Fitting a helical minibinder to a putative quinol monooxygenase

A binder at this site has to cover exposed hydrophobic side chains while accommodating the charged groups and bare backbone around them. The target, a putative quinol monooxygenase from Sphingomonadales, presented that mixture across its N-terminal helix, a loop and a neighboring helical patch.

The target sequence: MAALGKIMEEEHPHYGLIGQIIAQPGQRAALAAILTESRARMPGNFVYLVGEDTANPDALWVVELWADRQAHAASLDLPQVAAAIDRGRPLIAGFGTRAEFTPVIDAPA

The starting minibinder, 83 residues long: SKEEALRRIVKQFFIDELREFFRKLRRDPSLRKTADELEAMILSNLRDFLAPYYDEDTVRENERFVRELFGGLRPEIEEHLAQ

Predicted starting complex, target first:
């Protein structure tokens, strides 16, 4: 168990990902609702943002920042997340861009 | 295992709860609680988080785990609450 002081000092994400989900025609709004509903409490999550692509009316972007890769992996086993994935699957036509990254943290002044 | 995965989630849940509470307390001292009140709040939030999806035995097991985590940090928590 990390000391409380370490817990209070470590308030930044170490793992990020961005992905594009292509909805079936006419289903983007319904899919977005399901994805935002699934953003119920996710331990270790710093950011979960769903955005509508401005050029492709079927495309959604999902941007996520997490404490670490393991916190993201653990989130996929949460029942509410799994249920949302099952509900959303029929509305998905495909996937576009996907990338993982390590957030850059500014050095102290 | 699924049990080990849930334990990791619950530990992170506990960490997030402490961090968020002290962050809020720093901005608004009226939110101050005793250590016992803080522990009760965290356990209540944990139950709300788990109970829709896990059976009662699993919820109680993880409440016990969080009590142990809180107990291990209690002196430090009390010190921060006094600030």
């Amino acid at each position: 168990m990390a000391a409380l002081g370490k817990i209070m000092e470590e308030e930044h994400p170490h793992y990020g990902l961005i992905g594009q989900i292509i909805a079936q025609p006419g289903q983007r709004a319904a899919l977005a609702a399901i994805l935002t509903e699934s953003r119920a409490r996710m331990p270790g999550n710093f950011v979960y943002l769903v955005g509508e692509d401005t050029a492709n009316p079927d495309a959604l972007w999902v941007v996520e920042l997490w404490a670490d890769r393991q916190a993201h992996a653990a989130s996929l086993d949460l029942p509410q997340v799994a249920a949302a994935i099952d509900r959303g699957r029929p509305l998905i036509a495909g996937f576009g861009t996907r990338a993982e990254f390590t957030p850059v943290i500014d050095a102290p002044a | 295992s699924k049990e080990e995965a849930l334990r990791r989630i619950v530990k992170q849940f506990f960490i997030d709860e402490l961090r968020e509470f002290f962050r809020k307390l720093r901005r608004d001292p009226s939110l101050r609680k005793t250590a016992d009140e803080l522990e009760a709040m965290i356990l209540s939030n944990l139950r709300d988080f788990l109970a829709p999806y896990y059976d009662e035995d699993t919820v109680r097991e993880n409440e016990r785990f969080v009590r142990e985590l809180f107990g291990g940090l209690r002196p430090e928590i009390e010190e921060h609450l006094a600030q």

All structures and outcomes here were computed, with predicted complexes judged at their interfaces, and none was measured.

At the start, the binder's first helix ran across the site, with Ile9 against target Pro43, Ala74 and Leu78. The second helix added Phe49 nearby, and the third lay along the target's N-terminus. Each round tested substitutions on the current lead and was compared with it.

The first round introduced E76S/H80Y, and the result was predicted to bind better. In the third helix, Ser76 kept the glutamate's packing and backbone hydrogen bond with target Leu4. His80 had touched only Leu4, whereas Tyr80 also reached Gly5 and Met8. Binder Leu18 and Arg19 gained packing on the same target helix, although Ile15 lost its contact. Broader coverage may have helped, but this round could not divide the credit. Both substitutions were carried forward.

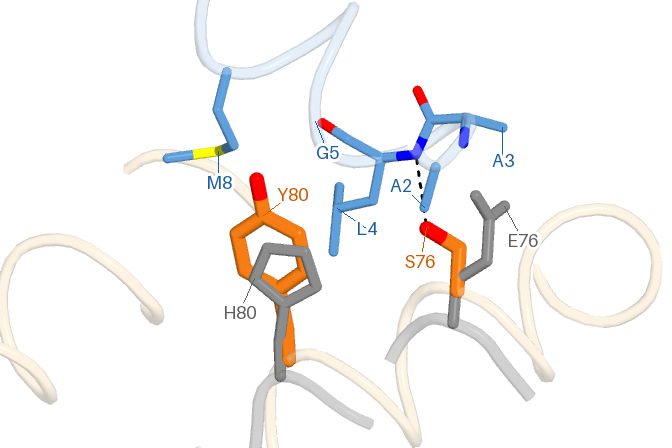
E76S/H80Y beside target Leu4, Gly5 and Met8, with old side chains in gray, new ones in orange and target residues in blue. Throughout, dashed lines are the polar contacts of just the one model drawn; some don't hold up in repeat predictions, and the text doesn't count them.

Next came A5S, which was expected to enhance affinity. Ala5, early in the first helix, had made no consistent contact. Serine touched target Ala74 and Asp77 and hydrogen-bonded to the latter, suggesting that a small hydroxyl group suited the nearby carboxylate. This design became the current lead.

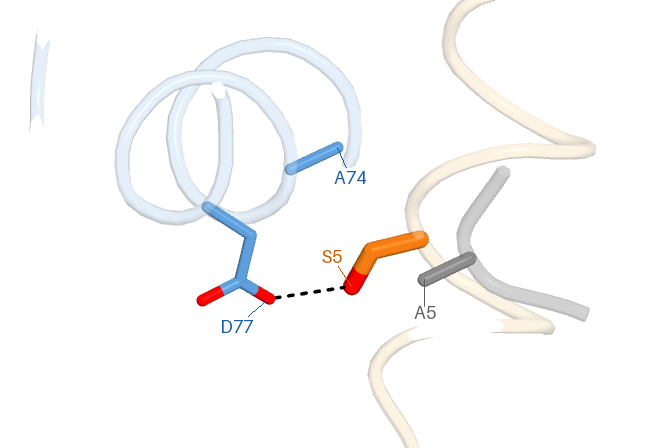
A5S with target Ala74 and Asp77.

R8D, a turn further along, gave a poorer predicted binder. Arg8 had rested against target Gln70 and Ala74. Aspartate hydrogen-bonded to Gln70 but no longer reached Ala74, and two third-helix packing contacts disappeared. A short, charged side chain was probably a poor substitute for arginine's hydrocarbon stem.

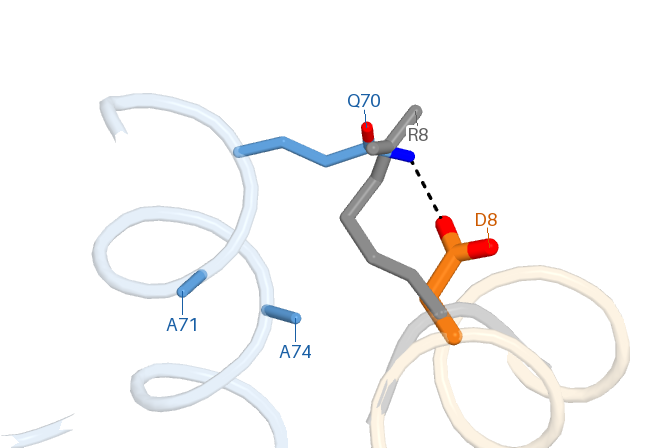
R8D with target Gln70, Ala71 and Ala74.

At the same position, R8Q was predicted to be neutral. Glutamine retained packing on target Gln70 while giving up Ala74. Neither arginine's positive charge nor its touch on Ala74 seemed essential, and the current lead stayed as it was.

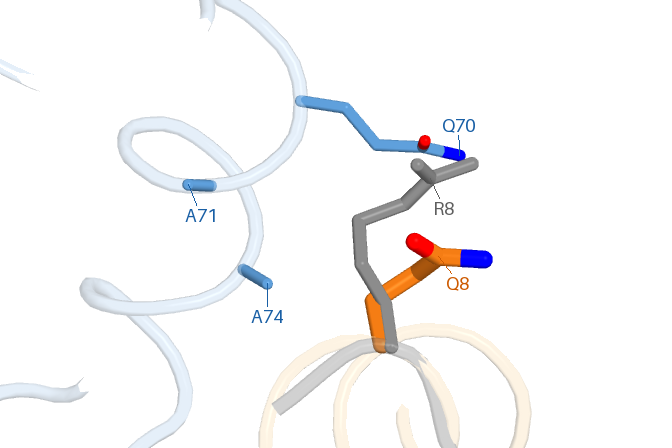
R8Q with target Gln70, Ala71 and Ala74.

With F49M/Y80L, the design was predicted to bind far worse. Phe49 had covered target Arg41, Pro43 and Leu78, while Tyr80 had covered the N-terminal helix. The variant could not be placed reliably on the target, so its contacts were unknown. Removing an aromatic ring from each patch may have cost too much packing, though the pair left their separate effects unclear.

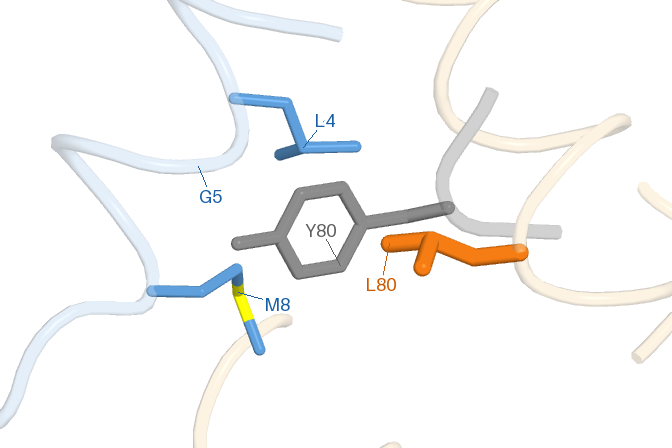
Y80L, one of this round's two substitutions, with target Leu4, Gly5 and Met8.

The first-helix pair D16F/E17Q was expected to reduce affinity sharply. Asp16 had hydrogen-bonded to the backbone of target Gly44, and Glu17 had formed a salt bridge with Arg41. Again, no trustworthy binding arrangement emerged. Phenylalanine's side chain cannot accept that hydrogen bond and glutamine has no charge, so either change, or both, could have been responsible.

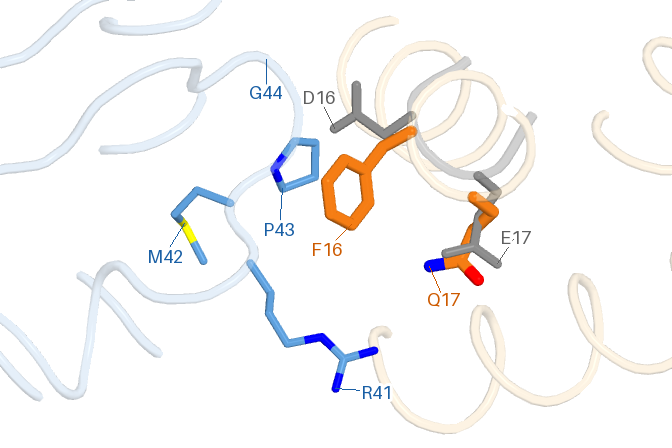
D16F/E17Q with target Arg41, Met42, Pro43 and Gly44.

Y53S/Y80T was predicted to be deleterious. In a binder loop, Tyr53 had lain against target Pro79 and Gln80, and serine kept only Pro79. Threonine at binder position 80 kept only target Leu4, while Arg19 lost its hydrogen bond to the target's Glu10 backbone. Both smaller residues covered less surface, a plausible but shared explanation.

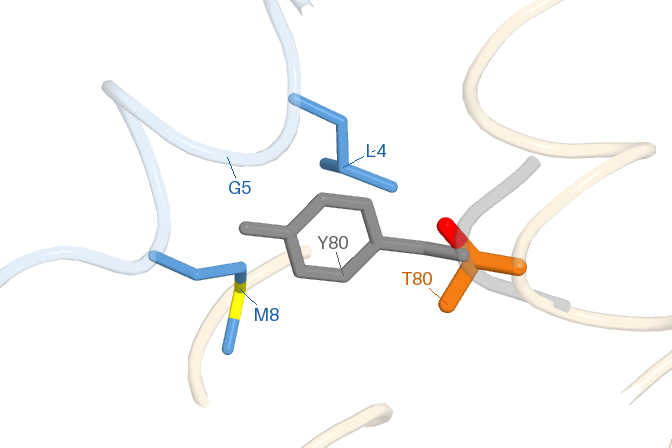
Y80T, one half of the pair, with target Leu4, Gly5 and Met8.

Combining R8N/E17Q produced a much poorer predicted binder. Asn8 only grazed target Gln70, and Gln17 made no lasting contact in place of the salt bridge. Binder Phe13 and Phe49 also lost their packing on target Arg41. Glu17 may have held that arginine against the two rings, but the change at position 8 could also have contributed.

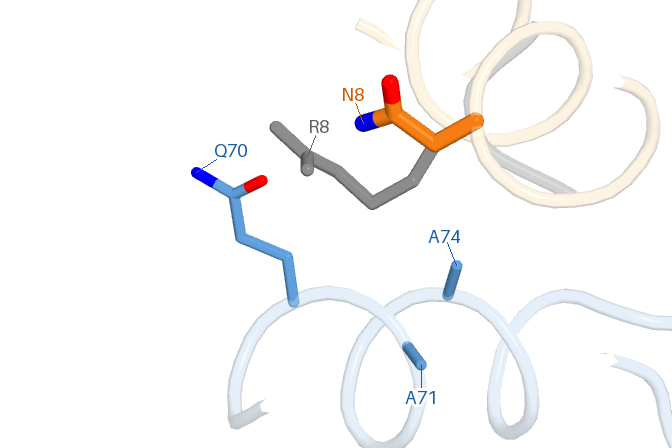
R8N, one of the two substitutions, with target Gln70, Ala71 and Ala74.

The substitution I9L was predicted to bind worse. Leucine touched the same target residues as isoleucine, namely Pro43, Ala74 and Leu78, so the contacts did not explain the difference. The position of the side chain's branch may have affected the fit.

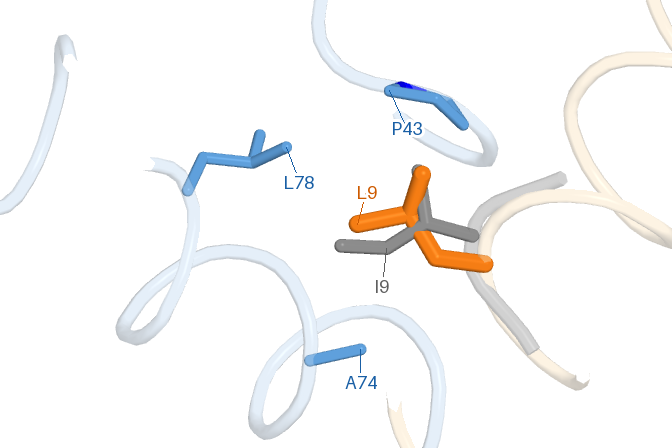
I9L with target Pro43, Ala74 and Leu78.

On its own, Y80L was predicted to be strongly deleterious. Leucine kept target Leu4 but lost tyrosine's reach to Gly5 and Met8. Binder Arg19 also lost its packing on target Ile7 and its hydrogen bonds to the backbone of Ile7 and Glu10. Hydrophobicity alone apparently could not replace the ring. This substitution could therefore have explained much of the F49M/Y80L result, leaving the role of Phe49 unresolved.

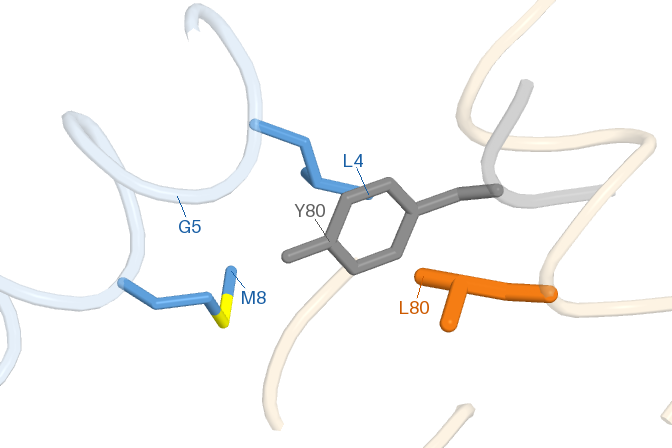
Y80L with target Leu4, Gly5 and Met8.

S76E restored the original glutamate and was expected to reduce affinity. It kept serine's contacts with target Leu4 and added Ala3. However, binder Leu18 and Phe22 lost Leu4, and Leu73 lost target Ile7. The larger residue may have kept its neighbors from settling onto the target helix. With Tyr80 present, serine thus made a predicted contribution of its own.

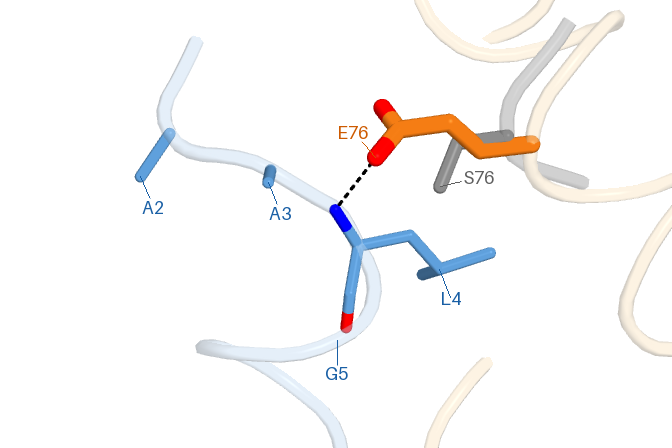
S76E with target Ala2, Ala3, Leu4 and Gly5.

Another round tested Y80R, a poorer predicted binder than the current lead. Arginine reached target Leu4 and Met8 but missed Gly5. Binder Arg19 exchanged its contacts with target Ile7 for a salt bridge with Glu11 and packing on Phe46, while Leu18 lost Leu4. Those gains apparently did not compensate for a looser fit along the helix.

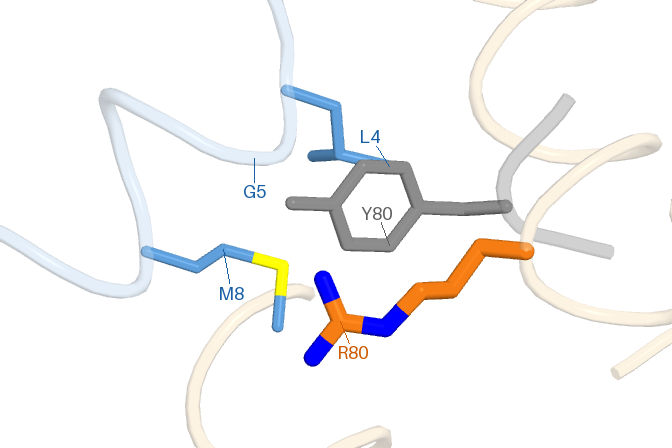
Y80R with target Leu4, Gly5 and Met8.

The charge reversal R23E was predicted to bind worse. Arg23, in the first helix, had formed a salt bridge with target Glu11, whereas glutamate found no stable partner. Glu11 gained contacts with binder Gln12 and Ile15 but also sat near the like charge of Asp16, and Arg19 lost its contacts with target Ile7 and Met8. A positive residue here probably helped position this acidic part of the target.

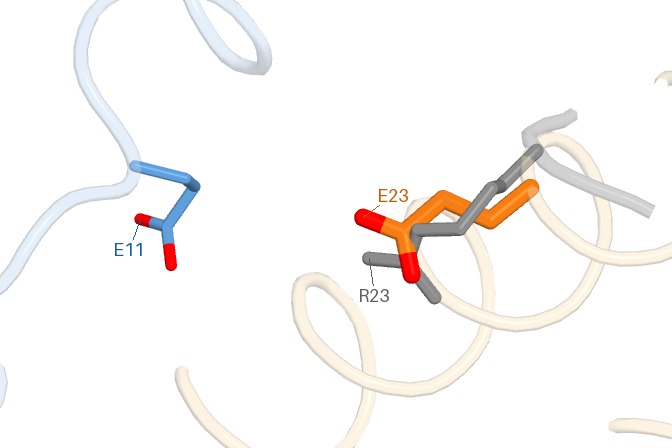
R23E with target Glu11.

For S76Y, a large drop in affinity was expected. Tyrosine packed against target Met1 and Leu4 but lacked serine's backbone hydrogen bond. Binder Leu18 and Phe22 again lost Leu4, and Arg19 lost packing on Ile7. Together with the glutamate result, this suggested that bulk at position 76 disturbed the surrounding fit.

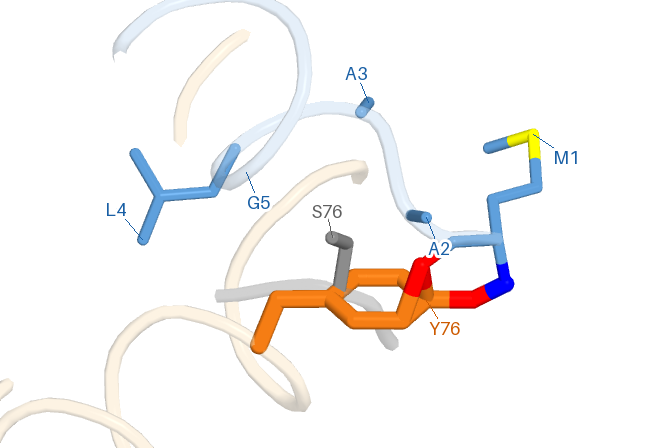
S76Y with target Met1, Ala2, Ala3, Leu4 and Gly5.

R8I was predicted to bind far better. Isoleucine touched target Gln70 and Ala74, just as arginine had, so the contact pattern alone did not account for the gain. A compact, nonpolar side chain may have fitted that surface more snugly, without the cost of shielding a polar group from water. That reading was consistent with aspartate, glutamine and the paired asparagine all bringing no improvement. Ile8 joined the current lead.

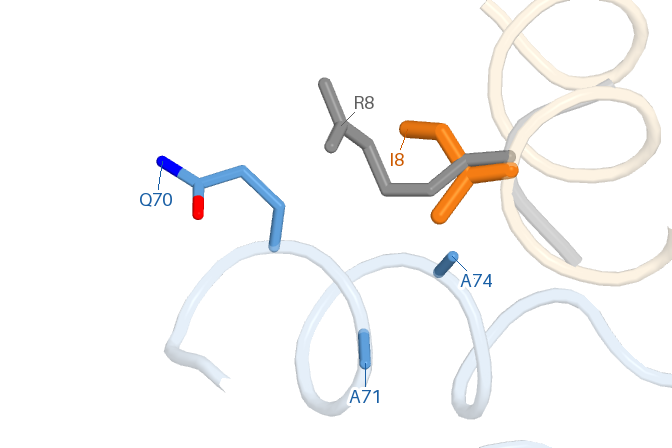
R8I with target Gln70, Ala71 and Ala74.

Y80M, made on that design, was predicted to be deleterious. Methionine held only target Leu4, giving up Gly5 and Met8, and binder Arg19 lost its contacts with target Ile7 and Met8. Like the other replacements for tyrosine, this flexible chain seemed unable to reproduce the ring's broad coverage.

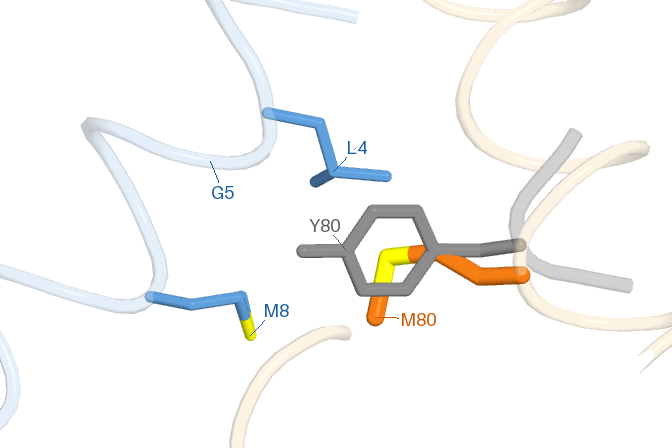
Y80M with target Leu4, Gly5 and Met8.

The best design overall carried A5S/R8I/E76S/H80Y. It was predicted to bind far better than the starting minibinder, with a confidently modelled interface.

Its sequence: SKEESLRIIVKQFFIDELREFFRKLRRDPSLRKTADELEAMILSNLRDFLAPYYDEDTVRENERFVRELFGGLRPSIEEYLAQ

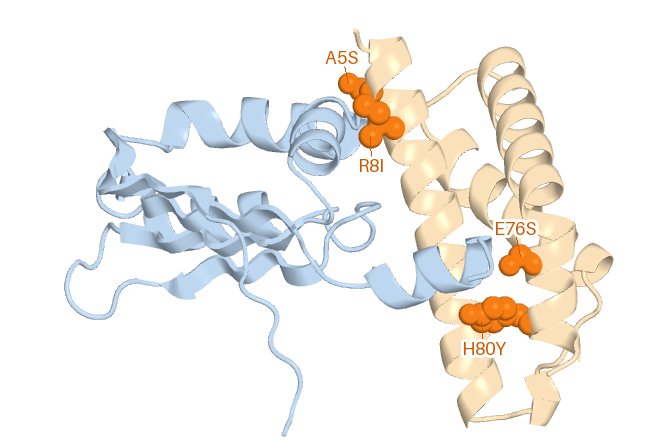
The final complex, with the target in pale blue, the binder in pale orange and side chains that differ from the start as orange spheres.

Around the target's Ala74, the predictions favored isoleucine at binder positions 8 and 9, with serine at 5 bonding to target Asp77. Along the target's N-terminal helix, they favored a small serine at 76 and a broad tyrosine at 80, alongside contacts from binder Leu18, Arg19, Phe22 and Leu73. A positive Arg23 suited target Glu11. Binder Asp16 and Glu17 at the target's Arg41 to Gly44 loop, and Phe49 and Tyr53 near its Leu78 and Pro79, looked worth keeping, although they were changed only in pairs. The predictions argued against acidic residues at binder positions 8 and 23, leucine at 9, bulk at 76, and the nonaromatic replacements tried at 80.